The target is a bacterial helix-turn-helix transcriptional regulator, possibly one domain of it: MKGTHLGEFEELVLLTVGILDGEAYGISVMDEIETHAERKVSISTIHATLYRLESKGFIESYNGEPSATRGGRSKRLYRINMDGQRALEKVRMQRERMWELLPKNAF

The starting antibody Fv, numbered sequentially along each chain, is: VH: EVQLQQSGTVLARPGASVKMSCEASGYTFTDYDMHWLKKRPGQGLEWIGTIEIENGKTSYNQRFKGKAKLTAVTSTSTAYMELSSLTNEDSAVYYCTRATKGLFRSTTILYWGQGTTLTVSS VL: DIQMTQTTSSLSASLGDRVTISCRASQDINEYLTWYQQKPDGTVKLLIYYADTLDSGVPSRFSGSGSGTDYSLTISNLEQEDVANYFCQQGLTKPPTFGGGTKLEIK

Backbone model:
Amino acid sequence: MKGTHLGEFEELVLLTVGILDGEAYGISVMDEIETHAERKVSISTIHATLYRLESKGFIESYNGEPSATRGGRSKRLYRINMDGQRALEKVRMQRERMWELLPKNAF
Amino acid sequence: EVQLQQSGTVLARPGASVKMSCEASGYTFTDYDMHWLKKRPGQGLEWIGTIEIENGKTSYNQRFKGKAKLTAVTSTSTAYMELSSLTNEDSAVYYCTRATKGLFRSTTILYWGQGTTLTVSS
Amino acid sequence: DIQMTQTTSSLSASLGDRVTISCRASQDINEYLTWYQQKPDGTVKLLIYYADTLDSGVPSRFSGSGSGTDYSLTISNLEQEDVANYFCQQGLTKPPTFGGGTKLEIK
């Protein structure tokens, strides 16, 4: 995807959507980020970020099946698409190239 | 700095076997796969095969099954390719390469060895 | 296997010219397209990855574009050091496959 920047938090959320693999919605993303990244983030921030990621074309949404644990309401689920996967891979490669530029005794 | 140092030019007779080497430095050898490529004049590069250094697992282009054998020695950070039953068609420059992680989507080759020239003549 | 085609095998141009080298894939490769430069001494280096992203240290007169099956490498302000063989590679599926190359010469 040409020209669309992926911010640091957008990258984290996008990666989390991929990790959840069909189980991504606002609360599950929030919980997964707290578990793996040790960041407590409001649900409103998660929803805003998911909206931006969908607007950028990196994820797609759909309605899941109603669940008794949610009072019979369906959830809006998200999945990462090919453009989102490529965006993550591009950031990862750029970081890998930067790590290899560090001077030998930098640490 | 990442470096892939390949063994020198090989002159061989038809029917022989040769083994060439690729010594890696500047990174953790077991963290990345090693890919081998063939370049003949007037032809594009051909992927020969890949060895997963961590576990020794190999995969080969169908065209090179039975021709090429890939191995590695982790203690010396060296990968090897053996070519058997040599013919004039095996005369080429052979490269070892290291690519990005993300190999299930075969991606970008980041580092190339300098190439090993093999000449097969009677 | 995905076939990669560079129909122009050699190209002559003058210093200062803008040249474009084409590469076509036999199926959509979703911008998983890499350009390499092979100098006359045989050394090969990465120029562009993910169709349009320059590797570190590559002069900005190089650019990449394209999507789907059709991709291009453009060199602006051609310099003597640009004499090389340029070839593309798809990185979407195994096995990785390569174009036949386009040899660029200065007339």

All structures and binding effects here are computed predictions, not experimental findings.

## Step 1

Heavy-chain L103P, R105G and L110H alter CDR-H3. Leu103 has no lasting contact, Arg105 meets target Met82 and Gln85, and Leu110 lies against target Met93 and Arg97. Predicted affinity decreases sharply from the baseline, here the starting design. No reliable complex emerges, so the contacts cannot show which swap is responsible.

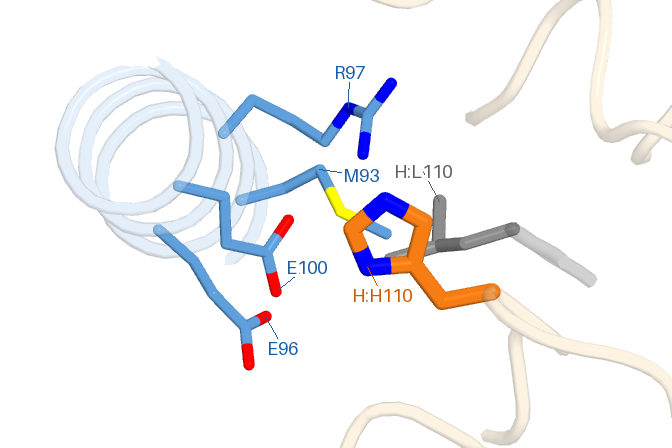
Heavy-chain L110H near target Met93, Glu96, Arg97 and Glu100, with the old side chain gray, the new one orange and target residues blue. The close-ups each come from a single predicted structure, whose polar contacts are dashed; some don't hold up in repeat predictions, and the text doesn't count them.

## Step 2

Heavy-chain T100I and R105Y accompany light-chain Y32S and D55K. Heavy-chain Thr100 touches target Met93, and Arg105 target Met82 and Gln85. Light-chain Tyr32 contacts target Arg86 and Glu89, while Asp55 forms a salt bridge with target Arg97. The calculation strongly disfavors the set and leaves its placement uncertain. Turning that salt bridge into a pair of positive charges is one plausible cause.

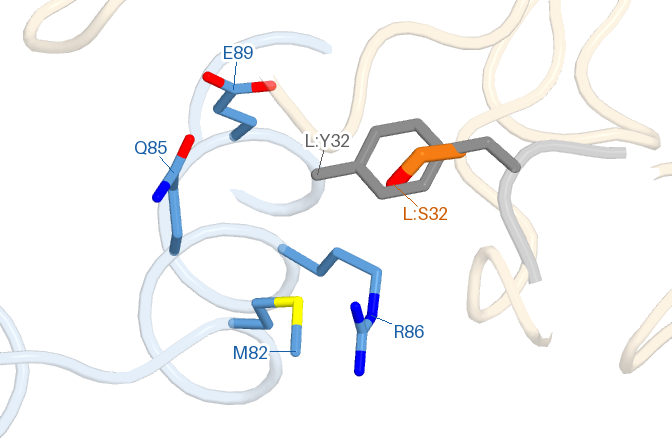
Light-chain Y32S beside target Met82, Gln85, Arg86 and Glu89.

## Step 3

Heavy-chain R105G, at the contact with target Met82 and Gln85, joins light-chain Y49Q and Y50A. Tyr49 rests on target Met93, and Tyr50 on target Arg86, Glu89 and Lys90. Predicted affinity drops steeply, with no dependable binding mode. The rings may be missed because they offer broad surfaces to long target side chains.

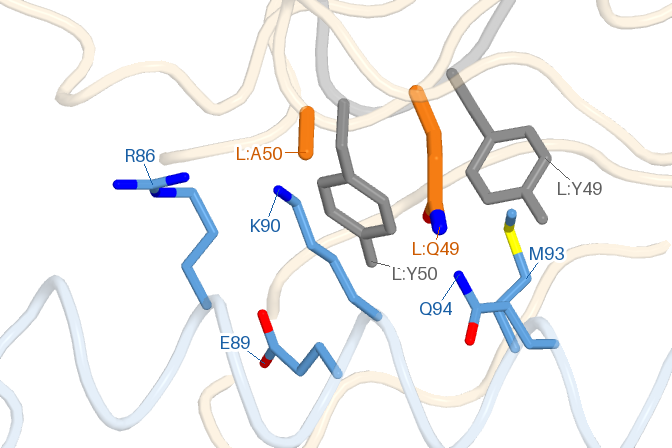
Light-chain Y49Q and Y50A with target Arg86, Glu89, Lys90 and Met93.

## Step 4

The swaps are heavy-chain Y32H and light-chain D55Y and S56Y. Heavy-chain Tyr32 hydrogen-bonds to target Glu96, light-chain Asp55 pairs with target Arg97, and light-chain Ser56 grazes target Leu101. This combination is heavily disfavored by the calculation. The complex is poorly defined, though losing the acidic partner of Arg97 may again contribute.

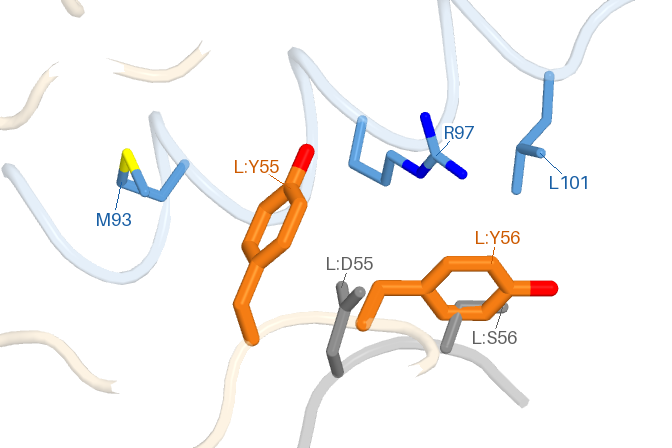
Light-chain D55Y and S56Y near target Met93, Arg97 and Leu101.

## Step 5

Heavy-chain F104W, R105G and T108V come with light-chain Y32R. Heavy-chain Phe104 has no persistent contact, Arg105 meets target Met82 and Gln85, and Thr108 touches target Met93. Light-chain Tyr32 contacts target Arg86 and Glu89. Predicted affinity increases, and all four swaps enter the baseline.

Heavy-chain Trp104 settles against target Ile80, Gln85 and Leu88, with a backbone hydrogen bond to Glu89. Heavy-chain Gly105 leaves the interface, and Val108 stays on target Met93. Light-chain Arg32 lies along target Met82 and Arg86 and hydrogen-bonds to the Met82 backbone, while light-chain Glu31 loses its salt bridge to Arg86. Covering a partly hydrophobic patch with the large indole may drive the gain, although no swap is isolated.

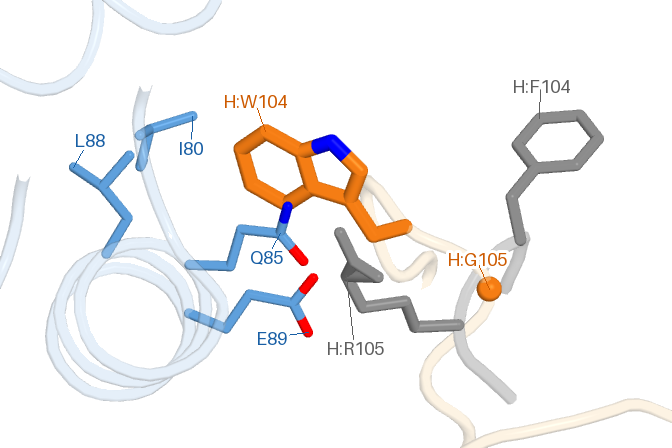
Heavy-chain F104W and R105G overlaid near target Ile80, Gln85, Leu88 and Glu89.

## Step 6

Heavy-chain G102S changes a residue that brushes target Glu89 and Arg92. Light-chain T53S trims one that rests on and hydrogen-bonds to target Lys90. The calculation favors the pair, and both are kept. Heavy-chain Ser102 remains peripheral, light-chain Ser53 retains only the hydrogen bond, and light-chain Arg32 gains one to target Gln85. These small shifts do not clearly explain the gain.

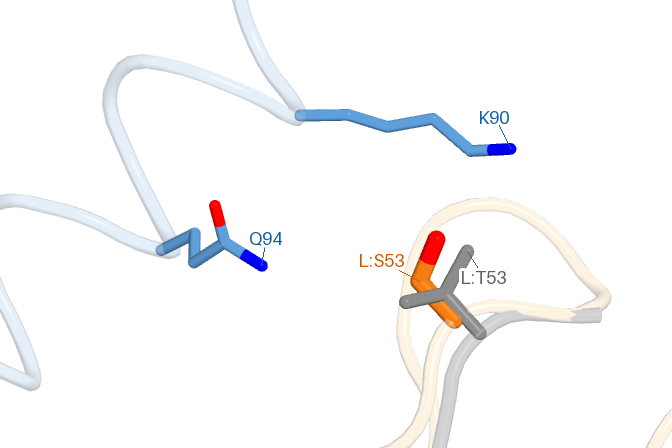
Light-chain T53S beside target Lys90 and Gln94.

## Step 7

Heavy-chain K101F and Y111L are combined with light-chain Y50E. The Lys101 backbone bonds to target Arg92, Tyr111 bonds to target Arg97 and Glu100, and Tyr50 spans target Arg86, Glu89 and Lys90. A large decrease in predicted affinity follows, without a trustworthy structure. Glutamate at light-chain 50 could suit the basic neighbors, but it gives up the ring and may repel Glu89.

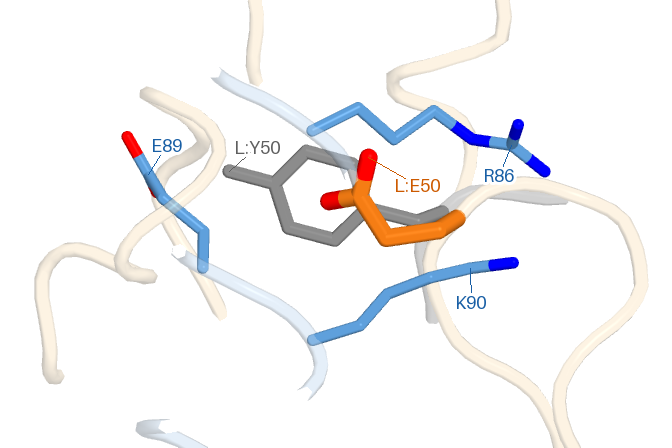
Light-chain Y50E overlaid near target Arg86, Glu89 and Lys90.

## Step 8

Heavy-chain T100L, L103P and L110S all fall in CDR-H3. Thr100 touches target Met93, Leu103 now rests on target Glu89 and Arg92, and Leu110 covers target Met93 and Arg97. The trio is favored by the calculation and carried forward.

Leu100 stays on Met93, while Pro103 and Ser110 make only glancing contact. Heavy-chain Ser102 gains a hydrogen bond to target Glu89, but heavy-chain Arg98 loses its salt bridge to target Glu96. Proline may stiffen the loop helpfully here. L103P and R105G, both part of step 1, are evidently acceptable in this setting.

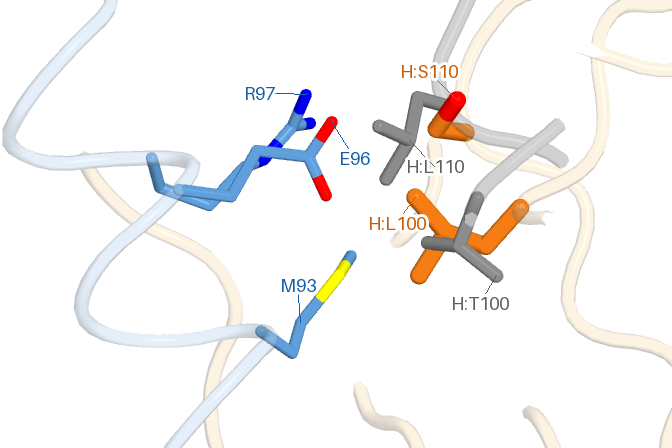
Heavy-chain T100L and L110S with target Met93, Glu96 and Arg97.

## Step 9

Heavy-chain S102W, W104D and V108A accompany light-chain S53E. Ser102 bonds to target Glu89, and Trp104 covers target Ile80, Gln85, Leu88 and Glu89. Val108 and Ser53 skim target Met93 and Lys90, respectively. Predicted affinity falls a long way, and docking becomes uncertain. Aspartate is probably a poor occupant of a greasy patch bordered by a glutamate.

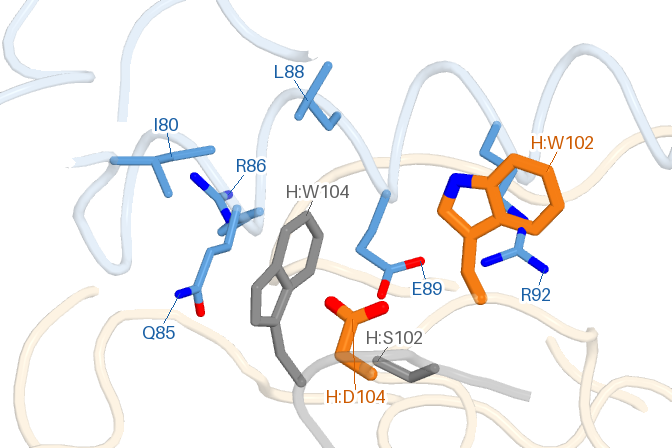
Heavy-chain S102W and W104D overlaid near target Ile80, Leu88, Glu89 and Arg92.

## Step 10

Heavy-chain Y32N and W104S join light-chain Y50E. Each replaces an aromatic: Tyr32 on target Glu96, Trp104 on the target's Ile80/Leu88 patch, and Tyr50 on target Arg86, Glu89 and Lys90. The calculation disfavors this by a wide margin. The antibody binds differently in the model, with Asn32 grazing target Glu89, Ser104 detached and Glu50 near the like-charged target Glu60. Together, the rings probably help hold the baseline's orientation.

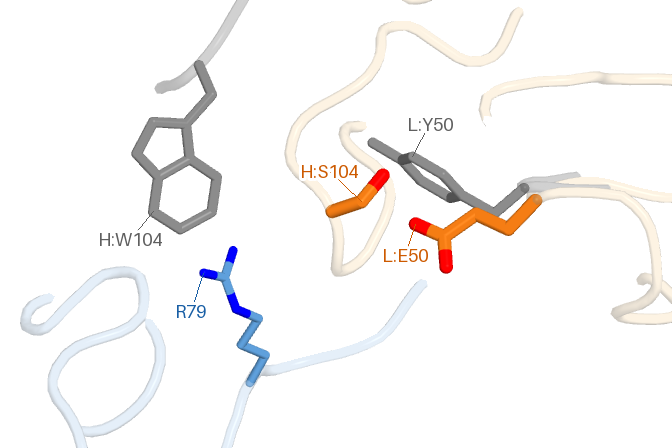
Heavy-chain W104S and light-chain Y50E overlaid, with target Arg79 drawn.

## Step 11

Heavy-chain R98I and W104F come with light-chain R32K. Arg98 pairs with target Glu100 while lying near target Arg97, Trp104 covers the Ile80/Leu88 patch, and Arg32 bonds to the target Met82 backbone. Predicted affinity decreases greatly, and no convincing complex forms. Isoleucine cannot make the salt bridge, and the two conservative swaps may sacrifice ring area and hydrogen-bonding reach.

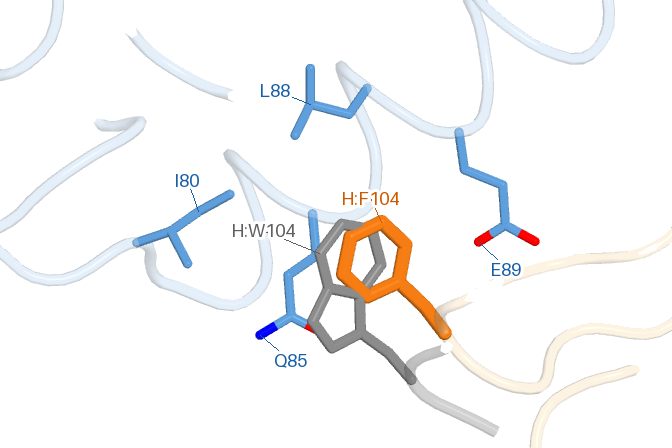
Heavy-chain W104F beside target Ile80, Gln85, Leu88 and Glu89.

## Step 12

This step makes heavy-chain S102A and Y111I and light-chain Y49E. Ser102 bonds to target Glu89, Tyr111 to target Arg97 and Glu100, and Tyr49 lies on target Lys90 and Met93. The variant is strongly disfavored by the calculation, its position unresolved. A carboxylate beside the methionine may be costly, as may losing the serine hydroxyl.

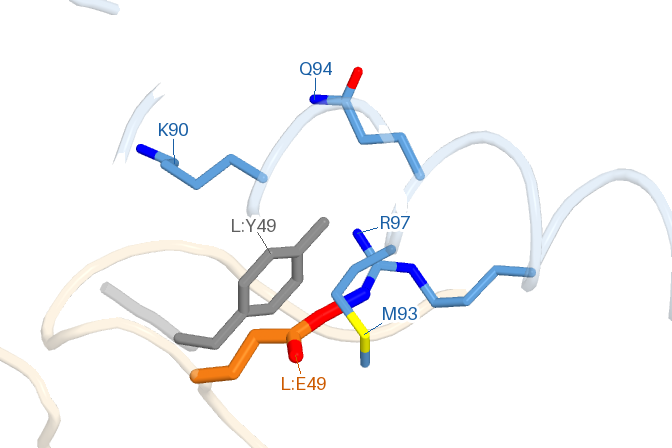
Light-chain Y49E near target Lys90, Met93, Gln94 and Arg97.

## Step 13

The heavy chain receives E52D, S110Q and Y111L. Glu52 in CDR-H2 has no stable contact, Ser110 skims target Met93 and Arg97, and Tyr111 bonds to target Arg97 and Glu100. Predicted affinity increases, and the baseline takes all three.

Asp52 and Leu111 make no lasting contact. Gln110 lies on Met93, hydrogen-bonds to target Glu96 and makes a backbone hydrogen bond with Arg97. Heavy-chain Gly26 also gains a backbone bond to target Lys104. Glutamine's length and polar tip plausibly suit this mixed surface. The tyrosine proves dispensable here, which suggests that other swaps mattered more in steps 7 and 12.

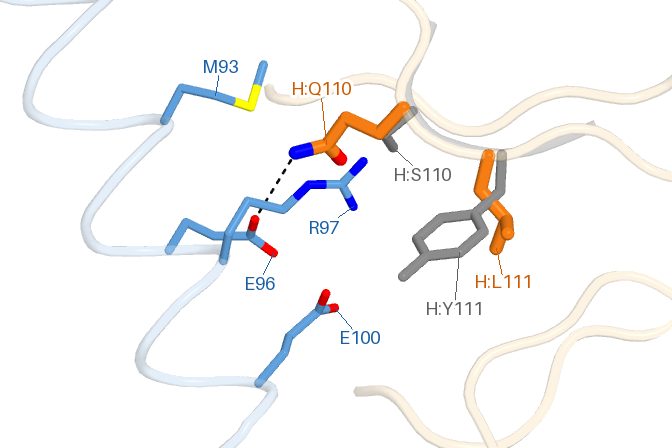
Heavy-chain S110Q and Y111L with target Met93, Glu96, Arg97 and Glu100.

## Step 14

Heavy-chain P103Y accompanies light-chain Y49T and S56R. Pro103 brushes target Glu89 and Arg92, Tyr49 covers target Lys90 and Met93, and Ser56 rests on target Arg97. The calculation disfavors the result. Tyr103 reaches Arg92 and Arg56 reaches target Leu101, but Thr49 keeps only Met93. Heavy-chain Ser102 and Gly26 lose their hydrogen bonds, and new ones elsewhere apparently fail to compensate.

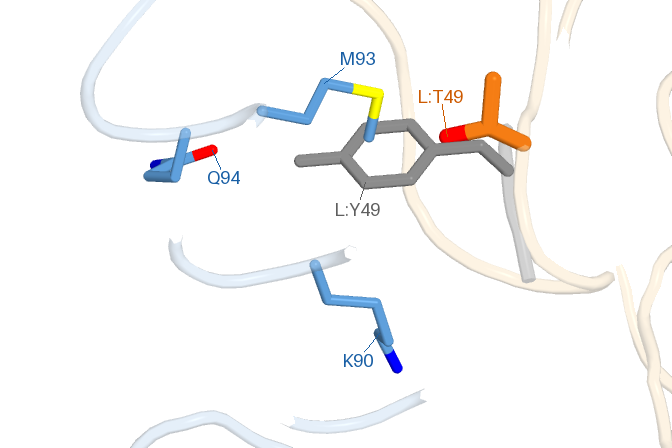
Light-chain Y49T beside target Lys90, Met93 and Gln94.

## Step 15

Heavy-chain G26L and R98N change the residue whose backbone bonds to target Lys104 and the one now forming salt bridges with target Glu96 and Glu100. Predicted affinity decreases by a large amount. The antibody shifts, and neither new residue holds a contact. Losing the charge pairing is a likely cause, though leucine may also distort CDR-H1.

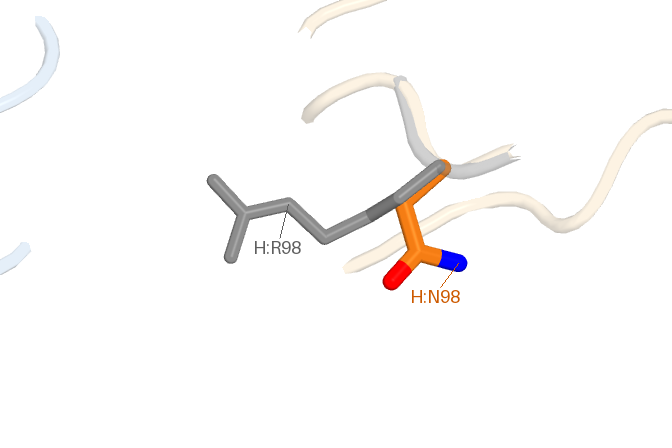
Heavy-chain R98N in an overlay, with no target residue near enough to draw.

## Final design and target preferences

The best design comes from step 13 and includes the swaps kept in steps 5, 6 and 8. Its modelled interface is well defined, and its predicted affinity is far above that of the start.

Final sequence: VH: EVQLQQSGTVLARPGASVKMSCEASGYTFTDYDMHWLKKRPGQGLEWIGTIDIENGKTSYNQRFKGKAKLTAVTSTSTAYMELSSLTNEDSAVYYCTRALKSPWGSTVIQLWGQGTTLTVSS VL: DIQMTQTTSSLSASLGDRVTISCRASQDINERLTWYQQKPDGTVKLLIYYADSLDSGVPSRFSGSGSGTDYSLTISNLEQEDVANYFCQQGLTKPPTFGGGTKLEIK

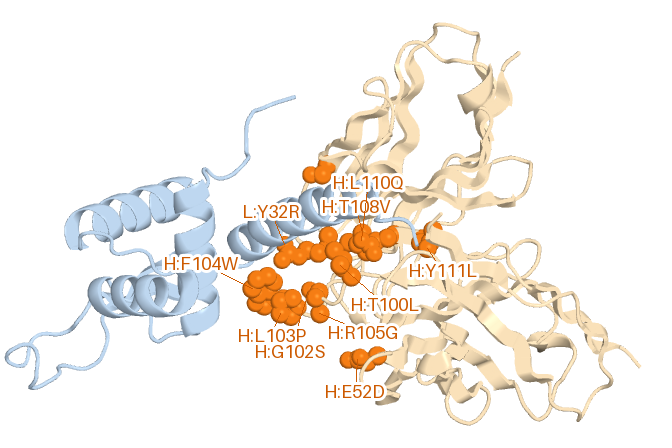
The final complex, with the target pale blue, the binder pale orange and side chains that differ from the start as orange spheres.

Because swaps come in groups, single-position preferences are inferences. The predictions favor a binder that covers the target's helical surface from Met82 to Glu100 with large rings: heavy-chain Trp104 on Ile80 and Leu88, heavy-chain Tyr32 on Glu96, and light-chain Tyr49 and Tyr50 across Arg86, Glu89, Lys90 and Met93.

They also favor matched charges, with heavy-chain Arg98 facing target Glu96 and Glu100, light-chain Asp52 facing target Arg86 and Lys90, and light-chain Asp55 facing target Arg97. Hydrogen bonds from heavy-chain Ser102 and Gln110 and light-chain Arg32 complete the fit, alongside nonpolar heavy-chain Leu100 and Val108. Heavy-chain 105 and 111 can do without direct contact.

The calculations advise against shrinking the four rings, replacing them with acids, or removing the charge at heavy-chain 98 or light-chain 55.